The target is a B12-binding domain-containing protein from unclassified Candidatus Bathyarchaeota: MRKKNKKTRILLSKVGVDVHDRGLKVIAAALRDAGMEVIYLGASRFQDEIVKSAEEEDVDAIGISSMEGMHHVKIPELMKELREKKIEVPVVCGGIIPMNEANDLKERHGVYEVFSPGSTLKEIVECFRKCTS

The starting binder is a 122-residue nanobody: EVKLVESGGGLVQPGGSLRLSCAASGFTSKIWSMAWYRQTPGKQRDLVADIFIDGITDYGDSVKGRFTISRDNTKNTVYLQMNSLKPEDTAVYYCTAIDENFYPFTEEYYSWGQGTQVTVSS

Modelled complex:
């Protein structure tokens, strides 16, 4: 019912301490330009806050921005909490993430996709379309 | 080459108004966002206002209700209307823009103007 004439709903959040969140806001603008609805939580969010919002807003996917050094702790913790709450939506993340850590996030922790420097806004938008279709 | 040119700064008394302009040229792809930042000596640049291609705007808490950002898409020009100016608004104001070549997760690929000084003093 909700899927037919309703916009795909994407939760965007930053995890960890960072006052520079304009990049995630640009992703939000690109997703909205592509016809999606964006729930934007902002910077410096804890995993429980992200999980609560994903449940309450009935989102179709989650996008996470994380600083290097936070990925291997914070994202696995988030994925565990989502599983515990039976929230089975795709999770996409990005940052400066070494290849081995990106592979680990996808293969061991169930992250749908990990973006690295060189990825374009078009590619990111297409990823969200694909994982929510 | 991408170029951003700010103008409209100056000296103004508390309670006064200024309008800043920033003209963008040399962009060959869609400009997703234009923004104003400000900086005082010894501090990092702080966001003042954003405007996005879909018309959504955002403001720093200290300027909300006093400043208005607007954009002329036909000229790739952004404006900042600054009303009810306070001494705390004294800073160099910088314009920036984001296009398709920006990697959004690190914010390392910004184009910046040279800045325009705003001084609020009696």
């Amino acid at each position: 019912m909700r899927k037919k004439n309703k916009k795909t709903r994407i939760l965007l959040s930053k995890v960890g301490v960072d006052v520079h969140d304009r990049g995630l806001k640009v992703i939000a603008a690109a997703l909205r330009d592509a016809g999606m609805e964006v729930i934007y939580l902002g910077a410096s969010r804890f995993q429980d806050e992200i999980v609560k919002s994903a449940e309450e807003e009935d989102v179709d996917a989650i996008g996470i921005s994380s600083m290097e050094g936070m990925h291997h702790v914070k994202i696995p913790e988030l994925m565990k909490e989502l599983r515990e709450k039976k929230i089975e939506v795709p999770v996409v993340c990005g940052g400066i993430i070494p290849m081995n850590e990106a592979n680990d996030l996808k293969e061991r922790h169930g992250v749908y996709e990990v973006f690295s420097p060189g990825s374009t806004l078009k590619e990111i938008v297409e990823c969200f379309r694909k994982c929510t279709s | 080459e991408v170029k951003l040119v700010e103008s409209g700064g100056g000296l103004v008394q508390p309670g006064g108004s200024l309008r800043l302009s920033c003209a963008a040229s040399g962009f060959t792809s869609k400009i997703w966002s234009m923004a104003w930042y400000r900086q005082t000596p010894g501090k990092q640049r702080d966001l003042v206002a954003d405007i996005f291609i879909d018309g959504i705007t955002d403001y720093g808490d200290s300027v909300k209700g006093r400043f208005t950002i607007s954009r002329d898409n036909t000229k790739n020009t952004v404006y900042l209307q600054m009303n009810s100016l306070k001494p705390e608004d004294t800073a160099v104001y910088y314009c920036t823009a984001i296009d398709e070549n920006f990697y959004p997760f690190t914010e390392e690929y910004y184009s910046w103007g040279q800045g325009t000084q705003v001084t609020v003093s009696s």

The site combines a target helix bearing charged R22, K25, R32 and D33, a hydrophobic patch around V26, I27, L121 and I124, and loops around G95 and P117. All structures and binding effects here are computed predictions, not measurements. Numbering runs sequentially along each chain, without an antibody scheme. Each trial mutates the parent, the best binder so far.

Q: What is the expected binding outcome of A to V at position 35 with Y to F at position 103?

A: Probably unchanged binding, so the parent stays. In CDR1, V35 loses contact with target R22. In CDR3, F103 lacks the hydroxyl for hydrogen bonds to the backbone of target G95 and F115, and rests on G118 and T120 instead.

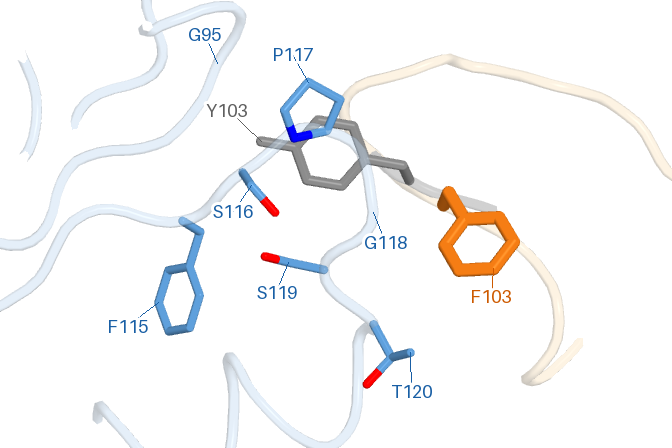
Y to F at position 103 near target G95, F115, G118 and T120, with the old side chain gray, the new one orange and target residues blue. Throughout, dashed lines are the polar contacts of just the one model drawn; the discussion ignores those that don't recur across predictions.

Q: Do T to W at position 96, P to I at 104 and F to H at 105 reduce predicted binding?

A: Yes, sharply, and no reliable pose emerges. The parent's P104 and F105 cover target I27 and I124, while its T96 only grazes R22. Disturbing that hydrophobic CDR3 pair may be responsible, though the bulky tryptophan could also contribute.

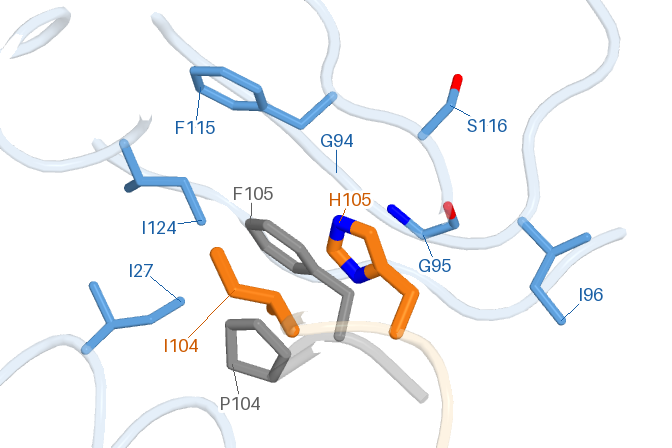
P to I at position 104 and F to H at 105, overlaid on the parent's pose near target I27, F115 and I124.

Q: How would you characterise A to Y at position 97 with F to Q at 105?

A: Neutral: predicted binding is about the same. Position 97 makes no lasting contact either way. Q105 gives up packing on target I27 and I124 but hydrogen-bonds to the backbone of G95, F115 and S116, which may compensate.

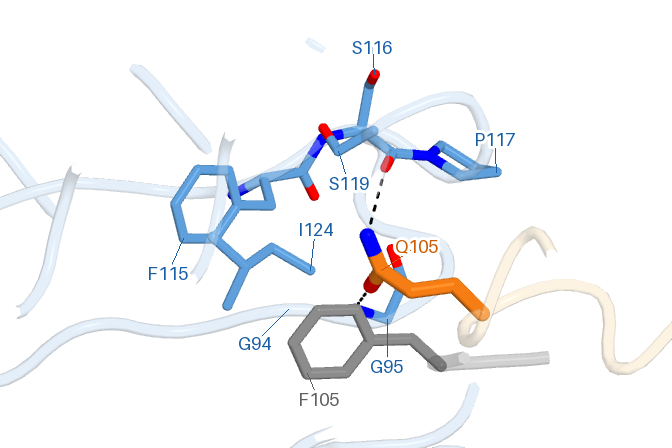
F to Q at position 105 beside target G95, F115 and S116.

Q: Are S to E at position 33, T to Q at 96 and I to Y at 98 together enhancing, neutral or detrimental?

A: Neutral for modelled affinity. Binder E33 replaces a hydrogen bond to target R22 with a salt bridge, and Q96 adds a hydrogen bond to it. Binder Y98 keeps target V26 but loses R22. The added polar contacts bring no net gain in this combination.

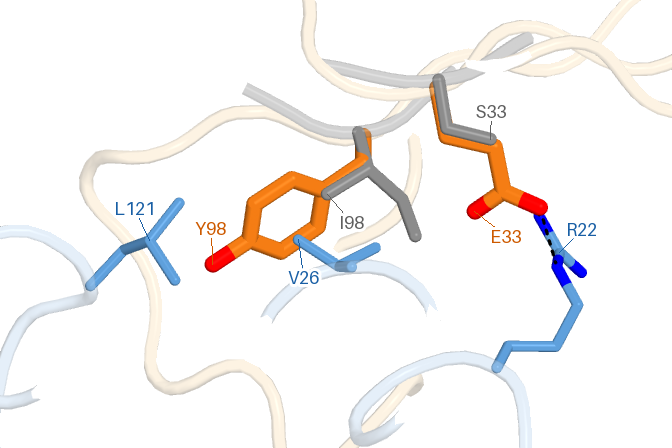
S to E at position 33 and I to Y at 98 near target R22 and V26.

Q: How would Y to L at position 103 change the interaction?

A: It is predicted to strengthen it, and this variant becomes the parent. Leucine gives up the hydrogen bonds to target G95 and F115 and lies against G118 and T120. Phenylalanine made the same contacts without a gain, albeit alongside another mutation, so contacts alone do not explain the improvement.

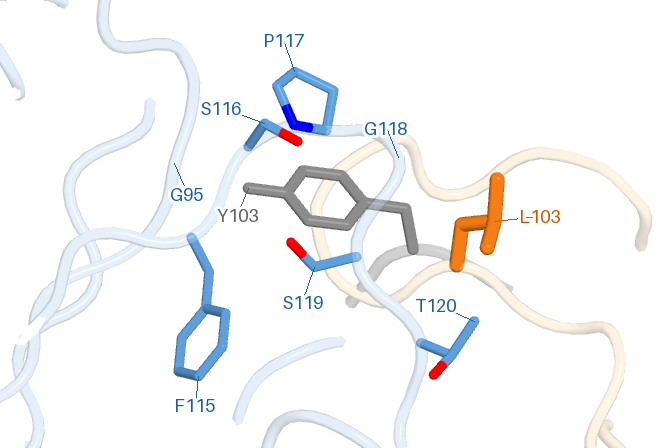
Y to L at position 103 near target G95, F115, G118 and T120.

Q: Is the effect of D to G at position 54, P to E at 104 and F to Y at 105 positive, negative or null?

A: Strongly negative for predicted affinity, with no dependable pose. Glycine cannot keep CDR2's salt bridge to target R32, and glutamate puts a charge where proline met target I27 and L121. Either could hurt, but no mutation is isolated.

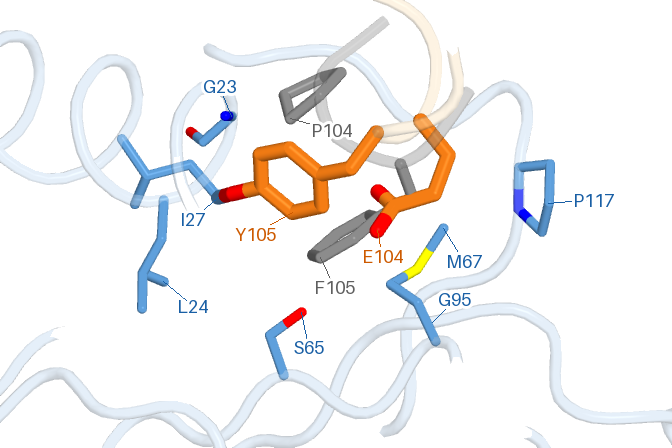
P to E at position 104 and F to Y at 105 near target G23, I27 and G95.

Q: What binding outcome is expected from I to V at position 98 with T to L at 106?

A: Probably little change. The shorter V98 still reaches target V26 but not R22, and binder L106 touches target P117 as threonine did. Neither mutation is carried forward from this trial.

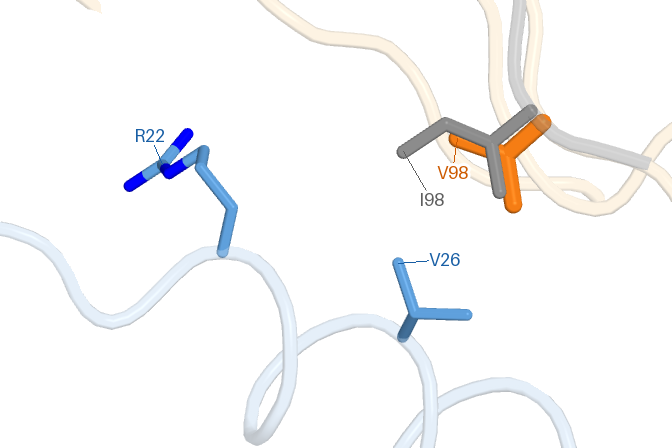
I to V at position 98 beside target R22 and V26.

Q: Does W to I at position 32 reduce predicted binding?

A: No, it increases it, giving a new parent. This CDR1 residue keeps target A29, A30 and L121 while releasing V26 and D33. Binder I53 now touches target D33, and binder E100 forms backbone hydrogen bonds with target L121 and K122. A smaller hydrophobic side chain may let the neighbouring loops settle closer.

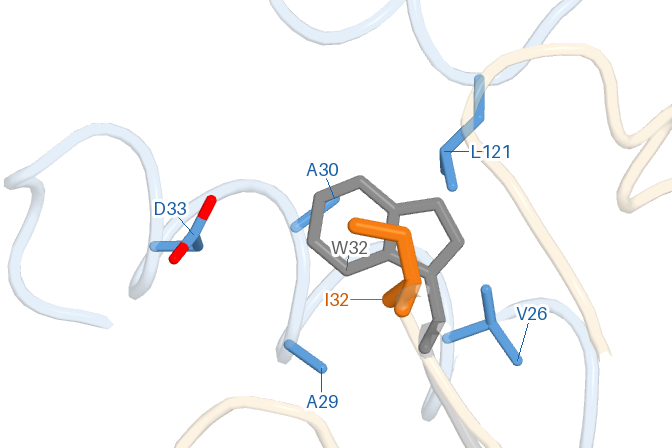
W to I at position 32 among target V26, A29, A30, D33 and L121.

Q: How would you describe the effect of D to M at position 99 with N to L at 101?

A: Very unfavourable: predicted binding suffers, and the binder cannot be placed with confidence. The original residues only brush target L121 and T120, so direct contacts explain little. These polar side chains may instead support the shape of CDR3.

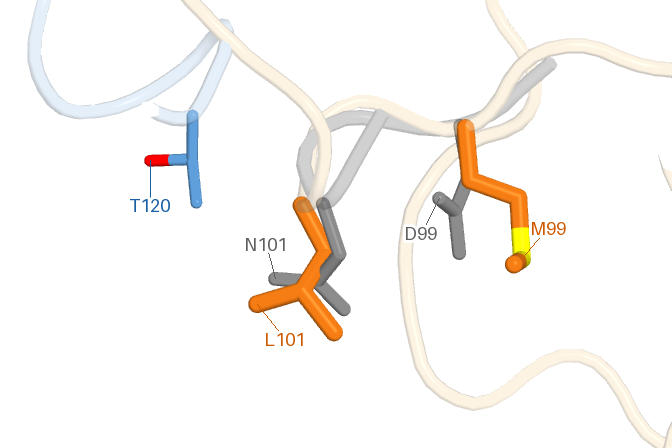
D to M at position 99 and N to L at 101, overlaid on the parent's pose near target T120.

Q: Are K to R at position 30, I to V at 98 and T to S at 106 together enhancing, neutral or detrimental?

A: Enhancing for computed affinity, and all three enter the parent. Binder R30 keeps the salt bridge to target D33, while V98 and S106 still touch target V26 and P117, respectively. With the same partners throughout, the source of the gain is unclear.

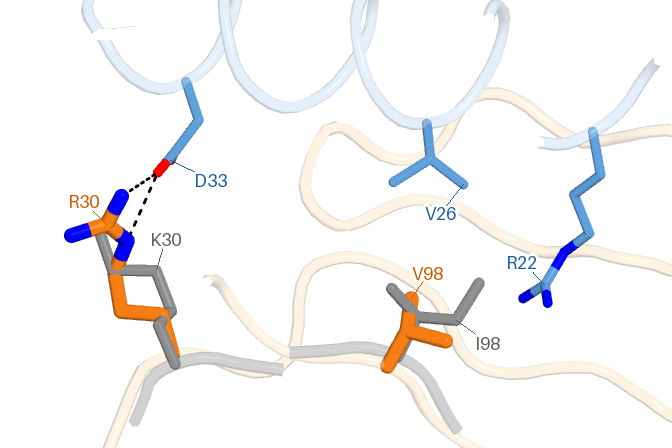
K to R at position 30 and I to V at 98 with target R22, V26 and D33.

Q: How would A to Q at position 35 with F to W at 52 change the interaction?

A: It is expected to weaken it greatly. In CDR2, F52 lies along target K25, V26 and A29, whereas W52 meets K25, A28 and Y40. Binder I32 loses target A30 and L121, and binder S33 loses its hydrogen bond to R22. The added bulk may shift the binder on the helix.

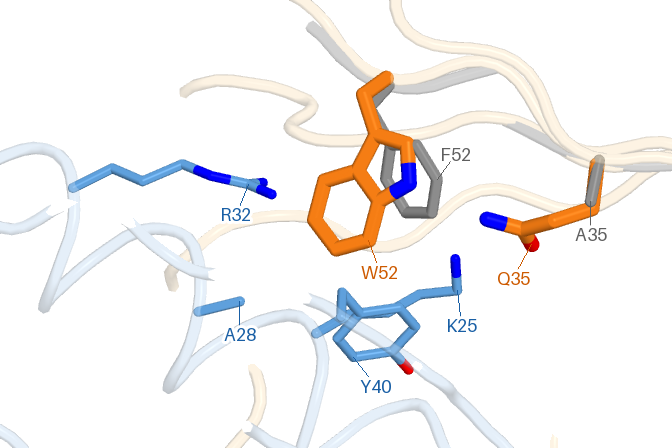
A to Q at position 35 and F to W at 52 near target K25, A28 and Y40, with the parent overlaid on the new pose.

Q: Is the effect of R to H at position 30 with D to K at 99 positive, negative or null?

A: Heavily negative for modelled affinity, leaving the pose uncertain. Mostly uncharged histidine is a poor salt-bridge partner for target D33, and lysine reverses a CDR3 charge. Both trials replacing binder D99 fare badly, though neither isolates it.

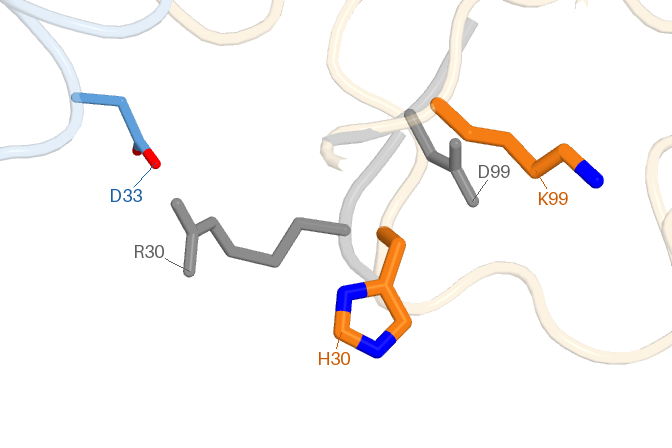
R to H at position 30 and D to K at 99, overlaid on the parent's pose with target D33.

Q: Do R to K at position 30 and F to L at 102 reduce predicted binding?

A: Yes, they reduce it, so the parent stays. Binder K30 still pairs with target D33, and L102 keeps both its packing on target V26 and its backbone hydrogen bond with L121. The contacts do not account for the decline.

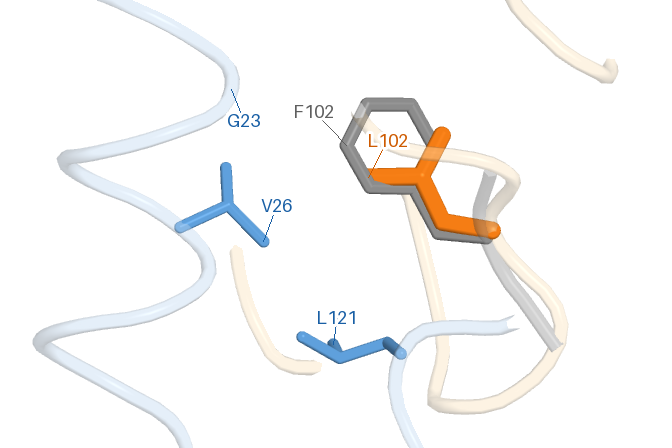
F to L at position 102 near target G23, V26 and L121.

Q: What is the expected outcome of F to T at position 102 with L to Y at 103?

A: Probably improved binding, and both are carried forward. T102 leaves target V26 but keeps the backbone bond with L121. The restored Y103 again hydrogen-bonds to target G95 and F115, and binder Y109 gains contact with P117. Since leucine earlier beat tyrosine, the preference at 103 seems to depend on the surrounding sequence, or T102 may supply the gain.

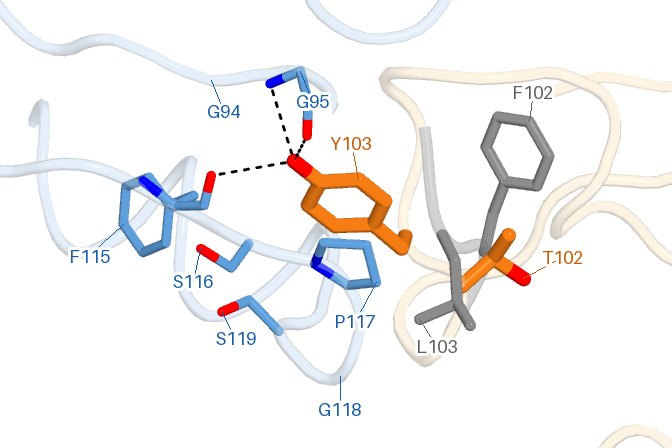
F to T at position 102 and L to Y at 103 near target G95, F115 and P117.

Q: Does I to L at position 32 reduce predicted binding?

A: No, binding holds, and the parent keeps isoleucine. Leucine loses target A29 but retains A30 and L121, suggesting that either medium-sized aliphatic side chain suits this patch.

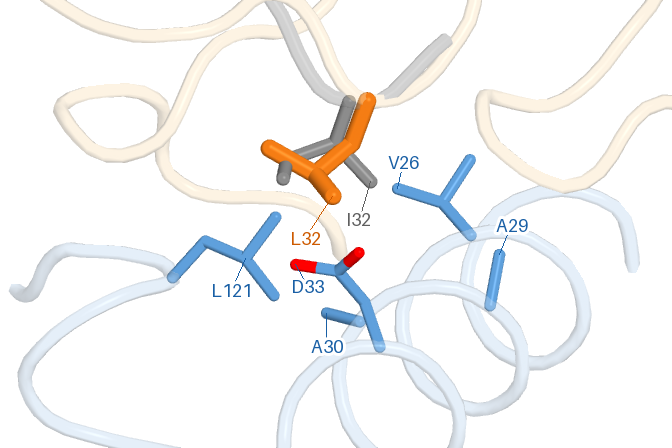
I to L at position 32 beside target A29, A30 and L121.

Q: How would you characterise R to N at position 30?

A: Neutral: predicted binding is essentially unaltered, and the parent stays. Asparagine loses the salt bridge to target D33 and finds no stable replacement. That bridge appears dispensable here, which casts more suspicion on the earlier lysine at 99 than on the histidine at 30.

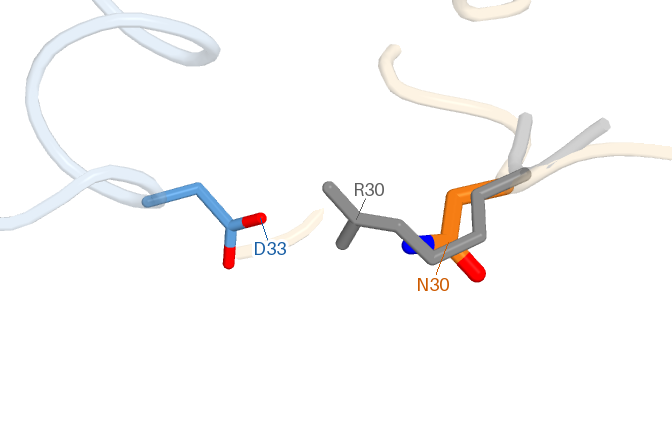
R to N at position 30 with target D33.

The best design overall comes from the trial pairing T102 with Y103: EVKLVESGGGLVQPGGSLRLSCAASGFTSRIISMAWYRQTPGKQRDLVADIFIDGITDYGDSVKGRFTISRDNTKNTVYLQMNSLKPEDTAVYYCTAVDENTYPFSEEYYSWGQGTQVTVSS

It is predicted to bind far better than the start, from which it differs by R30, I32, V98, T102 and S106.

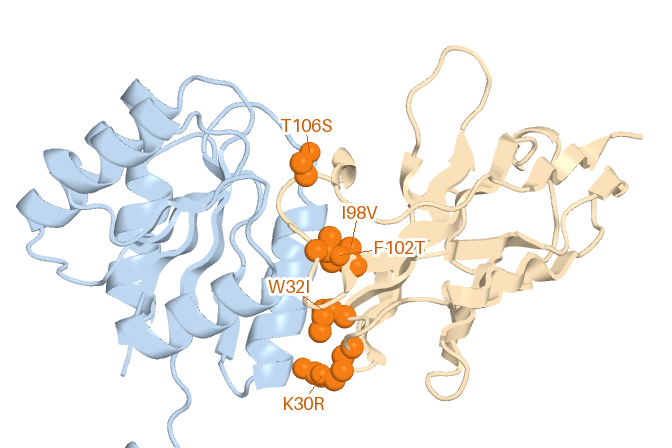
The final complex, with the target pale blue, the binder pale orange and side chains that differ from the start as orange spheres.

The predictions favour a medium-sized aliphatic residue at binder position 32, against target A30 and L121, and phenylalanine at 52 along the helix. Binder D50, D54 and D58 pair with target R22, R32 and K25, respectively, though none is tested alone. In CDR3, P104 and F105 cover the hydrophobic patch, the backbones of 100 and 102 bond to target L121, and Y103, alongside a small T102, reaches the target's backbone. Glutamine at 105 and asparagine at 30 appear tolerated. On the evidence of combined mutations, the predictions disfavour replacing binder D99 or P104, or enlarging positions 35 and 52 together.